The target is protein-L-isoaspartate O-methyltransferase, an enzyme that helps repair age-damaged aspartyl residues in proteins.

Target sequence: MGSKELIKRLKEEGWLKTPRIIKAFQQIDRSIFLPDELKRFAWVDEPLPIGRGQTISAPHMVARMTELLRPGRQDKVLEVGAGSGYQAAILSKLVKEVITIELEPELAKRARENLKKAGCRNVRVLQGDGSKGYPEEAPYDKIIVTCACPEIPEELVRQLKEGGRIVIPVGGPGYQVLTLGIKEKGKLRLERYGACVFVPLRH

The starting design is a 70-residue helical minibinder: MSALDRFGELLAARRAAKSPEERQAIAEEIRELFRANGIFDEKEFDDAMTSDQGRVEMFEELLKIERANQ

Predicted starting complex, target first:
């Protein structure tokens, strides 16, 4: 299955809807973000291992989270959990800049290398505890969390702009609910979008 | 075709399947693939196939085999 076939299927199944987002998926070669032995599975709609107990999300989950985030051309976006860099690469085609935080130093290094290879010049990969956000560049128009949290970290809510969106898997190990938060009058209004499984956010 | 390649094909076919019977037949082919490679305890197979993390672990096990054969 090639990239065109996968993208067609993601559209037919309702995961990809917005023309700009579809174009971003067409522009980013997912194989860049995979270990060499797994590159031939870039266009299989599955999560794949990337080492150190970590996972690249399935294409449909990346699409789902990107659509919920509603990225704008002038957005400053915070990502928590860089992983391979793939989600950040998709966002790099859609927004002004991406700041992404990765706890694991080897993954942070690999994400930087992958993003450079993919030509993504508006992404900064920082090593650190993503639950604290990155206040030095706050506030953010959008926040996306690609690891499981038992609850939405208050630091992320504080660093989100009024009217901004946070997309985050909320729940315990092995079971989370994909959650959209929209900041209204200093608080999040929450919408829940179904079960998911992400690796836990670590500190 | 390697076991890793075959697993990828079967997962794609399983996702495209239109009936419970077709999905079950593909699940049995995946079970036989892993059994032939000595990778999984059959008691845990059904649980592994129903979760994203389980399928990631299945990819990891086949990846180990591919690396060992190189």
């Amino acid at each position: 299955m090639g990239s065109k076939e996968l993208i067609k299927r993601l559209k037919e199944e309702g995961w990809l809807k917005t023309p700009r987002i579809i174009k971003a998926f067409q522009q980013i070669d997912r194989s860049i973000f995979l270990p060499d032995e797994l590159k031939r599975f870039a266009w299989v709609d599955e999560p794949l291992p990337i080492g150190r107990g970590q996972t690249i999300s399935a294409p449909h989950m990346v699409a789902r989270m990107t659509e919920l985030l509603r990225p704008g051309r002038q957005d400053k976006v915070l990502e928590v959990g860089a992983g391979s860099g793939y989600q950040a690469a998709i966002l790099s085609k859609l927004v002004k800049e991406v700041i992404t935080i990765e706890l694991e130093p080897e993954l942070a290094k690999r994400a930087r290398e992958n993003l450079k290879k993919a030509g993504c010049r508006n992404v900064r990969v920082l090593q650190g505890d993503g639950s604290k956000g990155y206040p030095e560049e706050a506030p953010y128009d959008k926040i996306i969390v690609t690891c499981a949290c038992p609850e939405i970290p208050e630091e992320l809510v504080r660093q989100l702009k009024e009217g901004g969106r946070i997309v985050i898997p909320v729940g315990g190990p092995g079971y989370q609910v994909l959650t959209l938060g929209i900041k209204e009058k200093g608080k999040l209004r929450l919408e829940r979008y179904g079960a998911c499984v992400f690796v836990p956010l670590r500190h | 075709m390697s076991a890793l390649d075959r697993f990828g094909e079967l997962l794609a076919a399983r996702r495209a399947a239109k009936s419970p019977e077709e999905r079950q037949a593909i699940a049995e082919e995946i079970r036989e693939l892993f059994r032939a490679n000595g990778i999984f305890d059959e008691k845990e197979f059904d649980d592994a196939m129903t979760s994203d993390q389980g399928r990631v672990e299945m990819f990891e096990e086949l990846l180990k085999i591919e690396r060992a054969n190189q």

The site centers on the target stretch from E37 to P49, which runs from a helix through a loop into a strand. It offers nonpolar surface at L38, F41, V44, P47, L48 and P49, acidic groups at E37, D45 and E46, and basic groups at R40 and nearby R9. Target T55 and V197 lie alongside. The binder meets this surface with helices 1 and 4.

All structures and outcomes are computed, so every statement about binding is a prediction from a modeled interface, not a measurement. Each design is built on and compared with the parent, the best design up to that point. Changes always refer to binder residues.

G8R, in helix 1, is predicted to weaken binding. The glycine only grazes target F41 and V44, whereas the arginine rests against both. Binder V56 also gains target T55, but R15 no longer lies against target R9 and D45, and R67 loses its packing on target E37. A long, charged side chain on this nonpolar patch may shift the binder at the expense of other contacts.

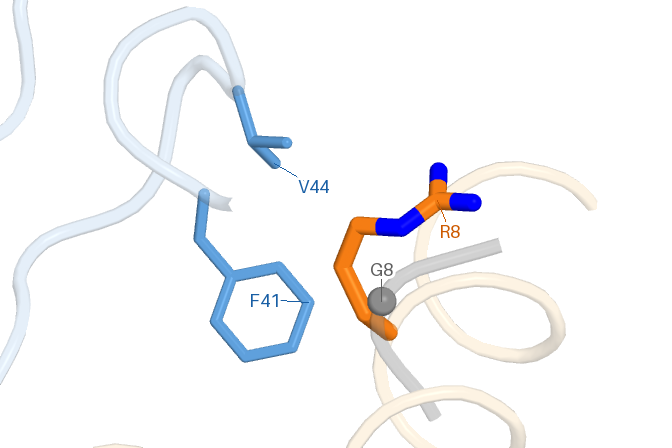
G8R beside target F41 and V44, with the old side chain in gray, the new one in orange and target residues in blue. Only one of the repeated predictions is pictured each time, with dashes for its possible hydrogen bonds; the text goes by what most predictions agree on, which may be fewer bonds.

R15N+Q53E is a better predicted binder and becomes the parent. In helix 1, R15 forms a salt bridge with target E46 but also sits near the like charge of target R9. N15 keeps the hydrogen bond to the target's D45 backbone, hydrogen-bonds to E46 and adds a backbone hydrogen bond with R9. In helix 4, residue 53 trades a glancing contact with target T55 for one with V197, while L63 loses target L38. Relief of charge repulsion is a plausible cause, although the two changes are not separated.

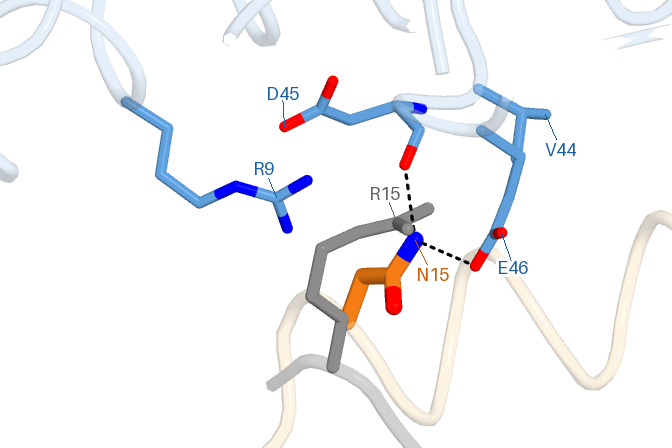
R15N with target R9, V44, D45 and E46.

N15R+E60I is predicted to be deleterious. The restored arginine recovers its salt bridge to target E46 and still bonds to the D45 backbone, but the backbone hydrogen bond with R9 disappears, and binder L4 loses target L38. Residue 60, in helix 4, lies against target P49 as either glutamate or isoleucine. The regained salt bridge is evidently not enough to make this pair favorable.

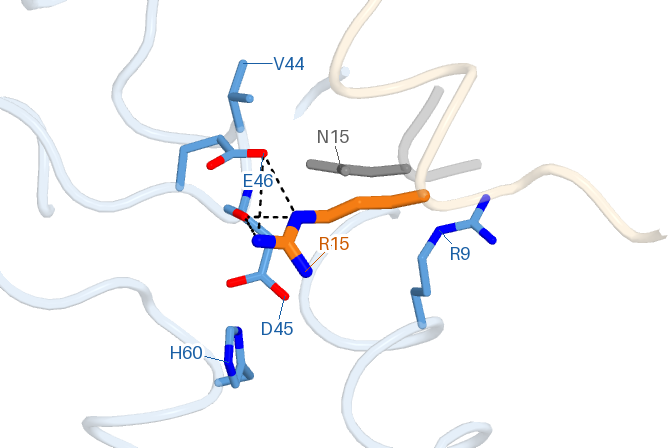
N15R with target R9, V44, D45, E46 and H60.

F40N+E61I is predicted to strengthen binding, and both changes are carried forward. Binder residue 40 lies in a loop and residue 61 in helix 4, and neither makes a persistent target contact before or after. The contacts do not explain the gain, though an effect on the binder's own fold is possible.

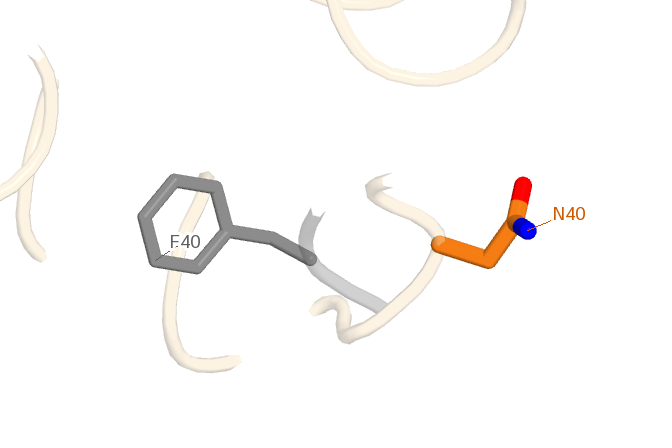
F40N, with the old binder laid onto the new pose and no target residue near enough to draw.

D52I+R55H, both in helix 4, is a much poorer predicted binder. I52 removes a like-charge approach to target E46, keeps P47 and reaches V197, all of which looks favorable. However, R55 lies along target E46 and forms a salt bridge with it, whereas the shorter, mostly uncharged histidine offers only a hydrogen bond. Losing this ion pair may be the main cost, but a penalty from I52 cannot be excluded.

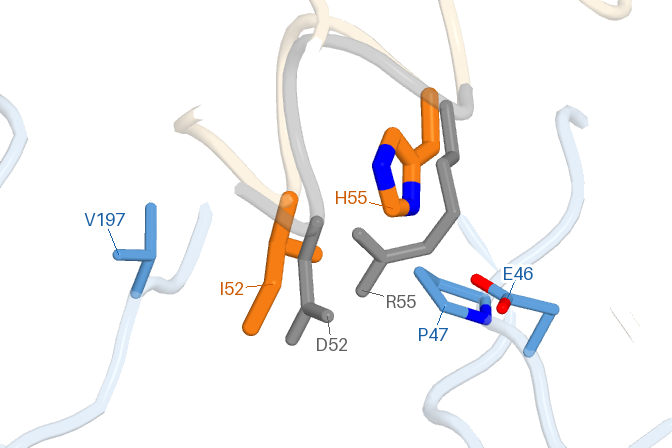
D52I+R55H with target E46, P47 and V197.

For E21A, the predicted effect is essentially neutral, and the parent stays. The position is in helix 2, where neither side chain makes lasting contact with the target.

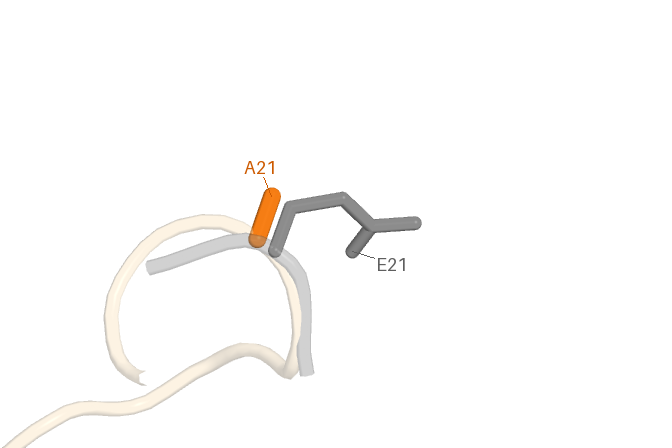
E21A, with no target residue near enough to draw.

Binding is predicted to weaken with R55K+E66L, both in helix 4. K55 preserves the packing and salt bridge with target E46. L66 rests against target E37 but gives up the salt bridge to R40, which now pairs with binder E9. Binder L4 and F59 both lose target F41, and N15 loses its bond to the D45 backbone. These scattered losses suggest a shifted interface, for which either change could be responsible.

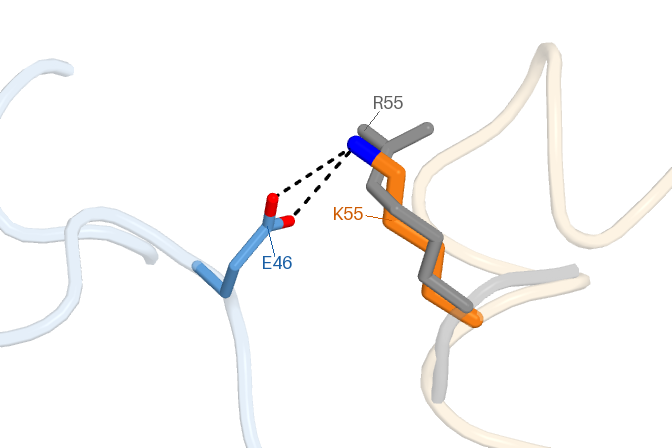
R55K with target E46.

E60I on its own is predicted to be beneficial and joins the parent. Both side chains contact target P49, so the difference is probably one of chemistry: a branched hydrocarbon suits the nonpolar proline ring better than a carboxylate, which is costly to shield from water. This points to N15R as the liability in the earlier N15R+E60I design, although that design had a different parent.

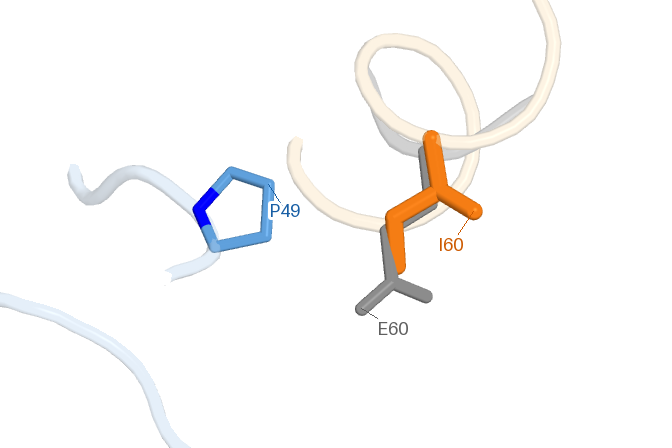
E60I with target P49.

A12H+F59L is predicted to weaken binding sharply. In helix 4, F59 spans target F41, L48 and P49, and the smaller leucine no longer reaches L48. In helix 1, A12 skims target V44, and histidine adds only marginal contacts with E5 and W43. Binder L4 regains target L38. Poorer filling of the hydrophobic patch is a likely explanation, though H12 may contribute.

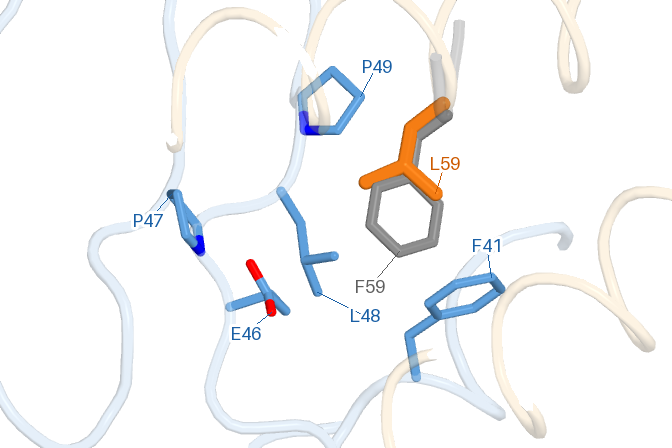
F59L with target F41, E46, P47, L48 and P49.

D5E+F59N is also a far poorer predicted binder. The complex cannot be modeled reliably, so no new contacts can be assigned. In the parent, D5 in helix 1 forms a salt bridge with target R40, and F59 covers the nonpolar patch. A small polar amide would be a poor substitute for that aromatic ring.

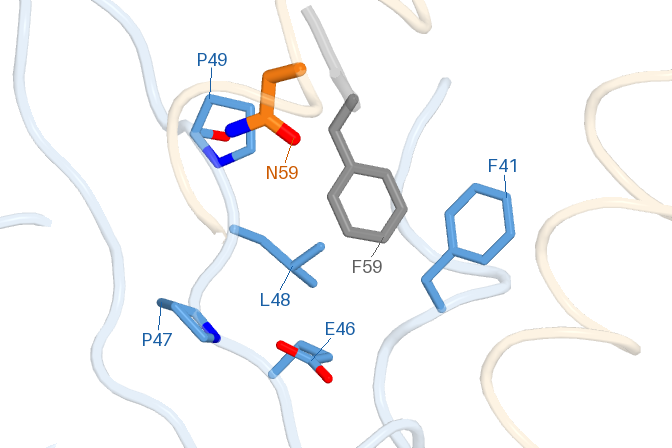
F59N, with the variant laid onto the parent's pose, beside target F41, E46, P47, L48 and P49.

The helix 1 pair A12S+N15F is predicted to be deleterious. S12 remains peripheral, brushing target M1 and V44. F15 lies against target R9 and D45 and makes a backbone hydrogen bond with R9, while binder F59 gains target E46. The phenyl ring, however, cannot reproduce the asparagine's hydrogen bonds to the D45 backbone and E46, which may leave this polar corner less well satisfied.

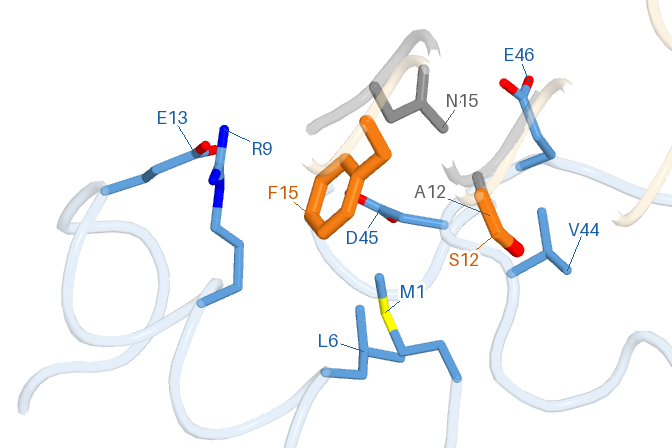
A12S+N15F with target residues including M1, R9, V44, D45 and E46.

D5E alone gives a poorer predicted binder. The glutamate still touches target R40 but loses the salt bridge, and new packing of binder L4 on target L38 and A12 on V44 does not compensate. The charge is unchanged, so the extra methylene probably misplaces the carboxylate. This loss is smaller than that of D5E+F59N, suggesting that F59N adds a penalty of its own.

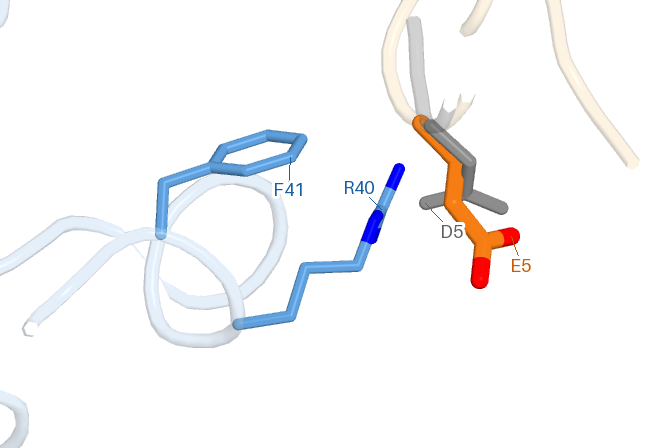
D5E with target R40 and F41.

N40L+F59M is predicted to be strongly deleterious. Binder residue 40 still has no stable target contact. M59 keeps target L48 and P49 and touches E46 but loses F41, while binder L4 and A12 gain target L38 and V44, respectively. A flexible chain seems unable to span the patch as the ring does. An indirect effect of L40 remains possible, but every design that replaces F59 fares much worse in the predictions.

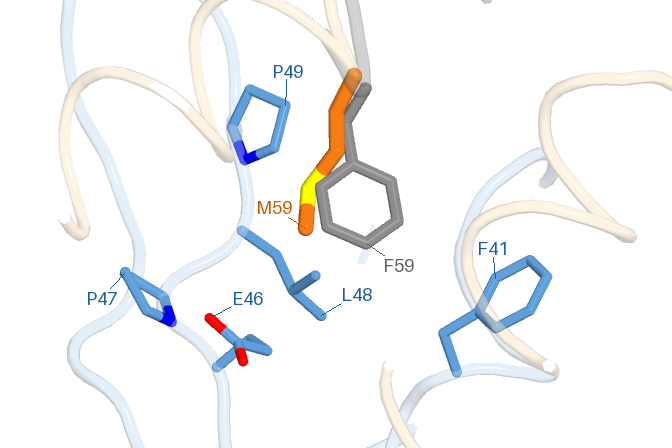
F59M with target F41, E46, P47, L48 and P49.

With G8I+V56W, binding is predicted to weaken greatly, and no dependable binding pose emerges. In the parent, V56 in helix 4 fits against target P47, P49 and T55, and G8 lies close to F41 and V44. Both changes add bulk where the chains already meet, so crowding is plausible, though it cannot be traced to either one.

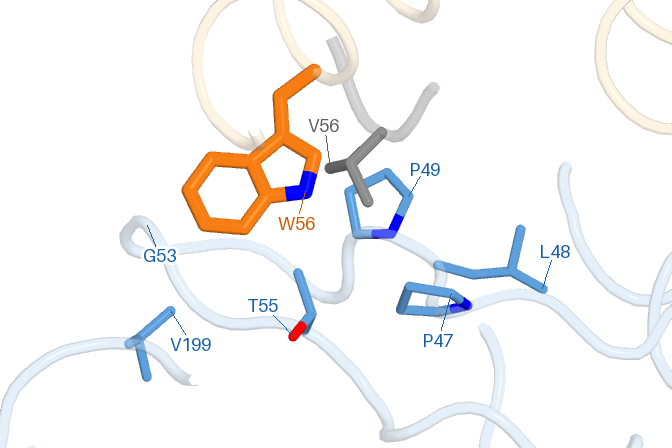
V56W with target residues including P47, L48, P49 and T55.

L4M+I60M yields a much poorer predicted binder. M4, in helix 1, keeps target F41 and adds L38, and M60 stays on target P49. The contacts do not account for so large a loss. One possibility is that flexible methionines fit less snugly than the branched residues they replace.

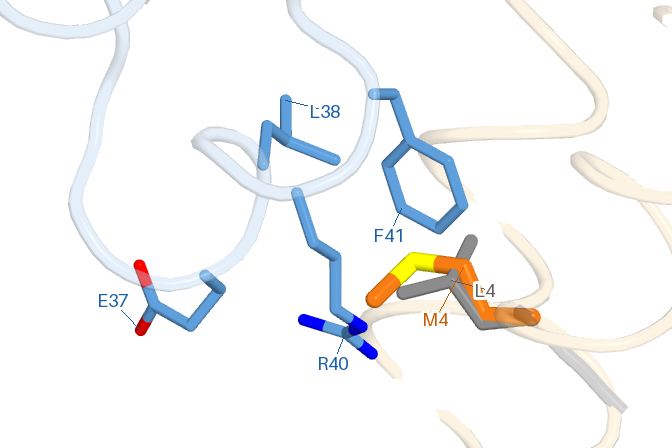
L4M with target E37, L38, R40 and F41.

N15R+I61E, which restores two starting residues, is predicted to weaken binding. R15 bonds to the target's D45 backbone and forms salt bridges with D45 and E46, while residue 61 remains out of steady contact. Added ion pairs again fail to improve the design, consistent with a preference for asparagine at 15, although I61E may share the cost.

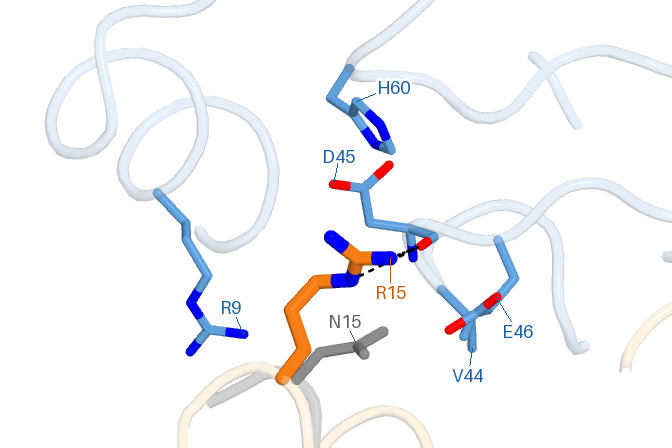
N15R with target R9, V44, D45, E46 and H60.

The best design overall carries R15N+F40N+Q53E+E60I+E61I. It is a far better predicted binder than the starting design, and its interface is modeled with confidence.

Final sequence: MSALDRFGELLAARNAAKSPEERQAIAEEIRELFRANGINDEKEFDDAMTSDEGRVEMFIILLKIERANQ

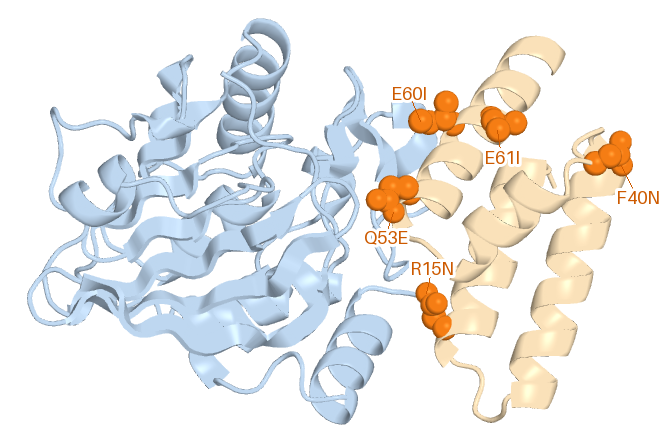
The final complex, with the target in pale blue, the binder in pale orange and side chains that differ from the start as orange spheres.

The predictions favor a closely fitted nonpolar center, with binder F59 across target F41, L48 and P49, V56 against P47, P49 and T55, I60 on P49, and L4 on F41. Around it, they favor polar groups of the right reach: a short acid at binder position 5 for target R40, a neutral amide at 15 for the D45 backbone and E46, and arginine at 55 for E46. The best design also pairs binder E66 with target R40 and R67 with E37, and places binder L11, D52, E53 and L63 against target E46, P47, V197 and E37, respectively. Binder N40 and I61 are favored as a pair, for reasons the contacts do not reveal.

Single changes argue against arginine at binder position 8 and glutamate at 5 or 60. Paired changes argue, less directly, against replacing F59, enlarging V56, placing arginine or phenylalanine at 15, giving up the salt bridges at 55 or 66, and using methionine at 4 and 60. On this surface, the predictions favor side chains matched in shape and chemistry over those that simply make more contacts.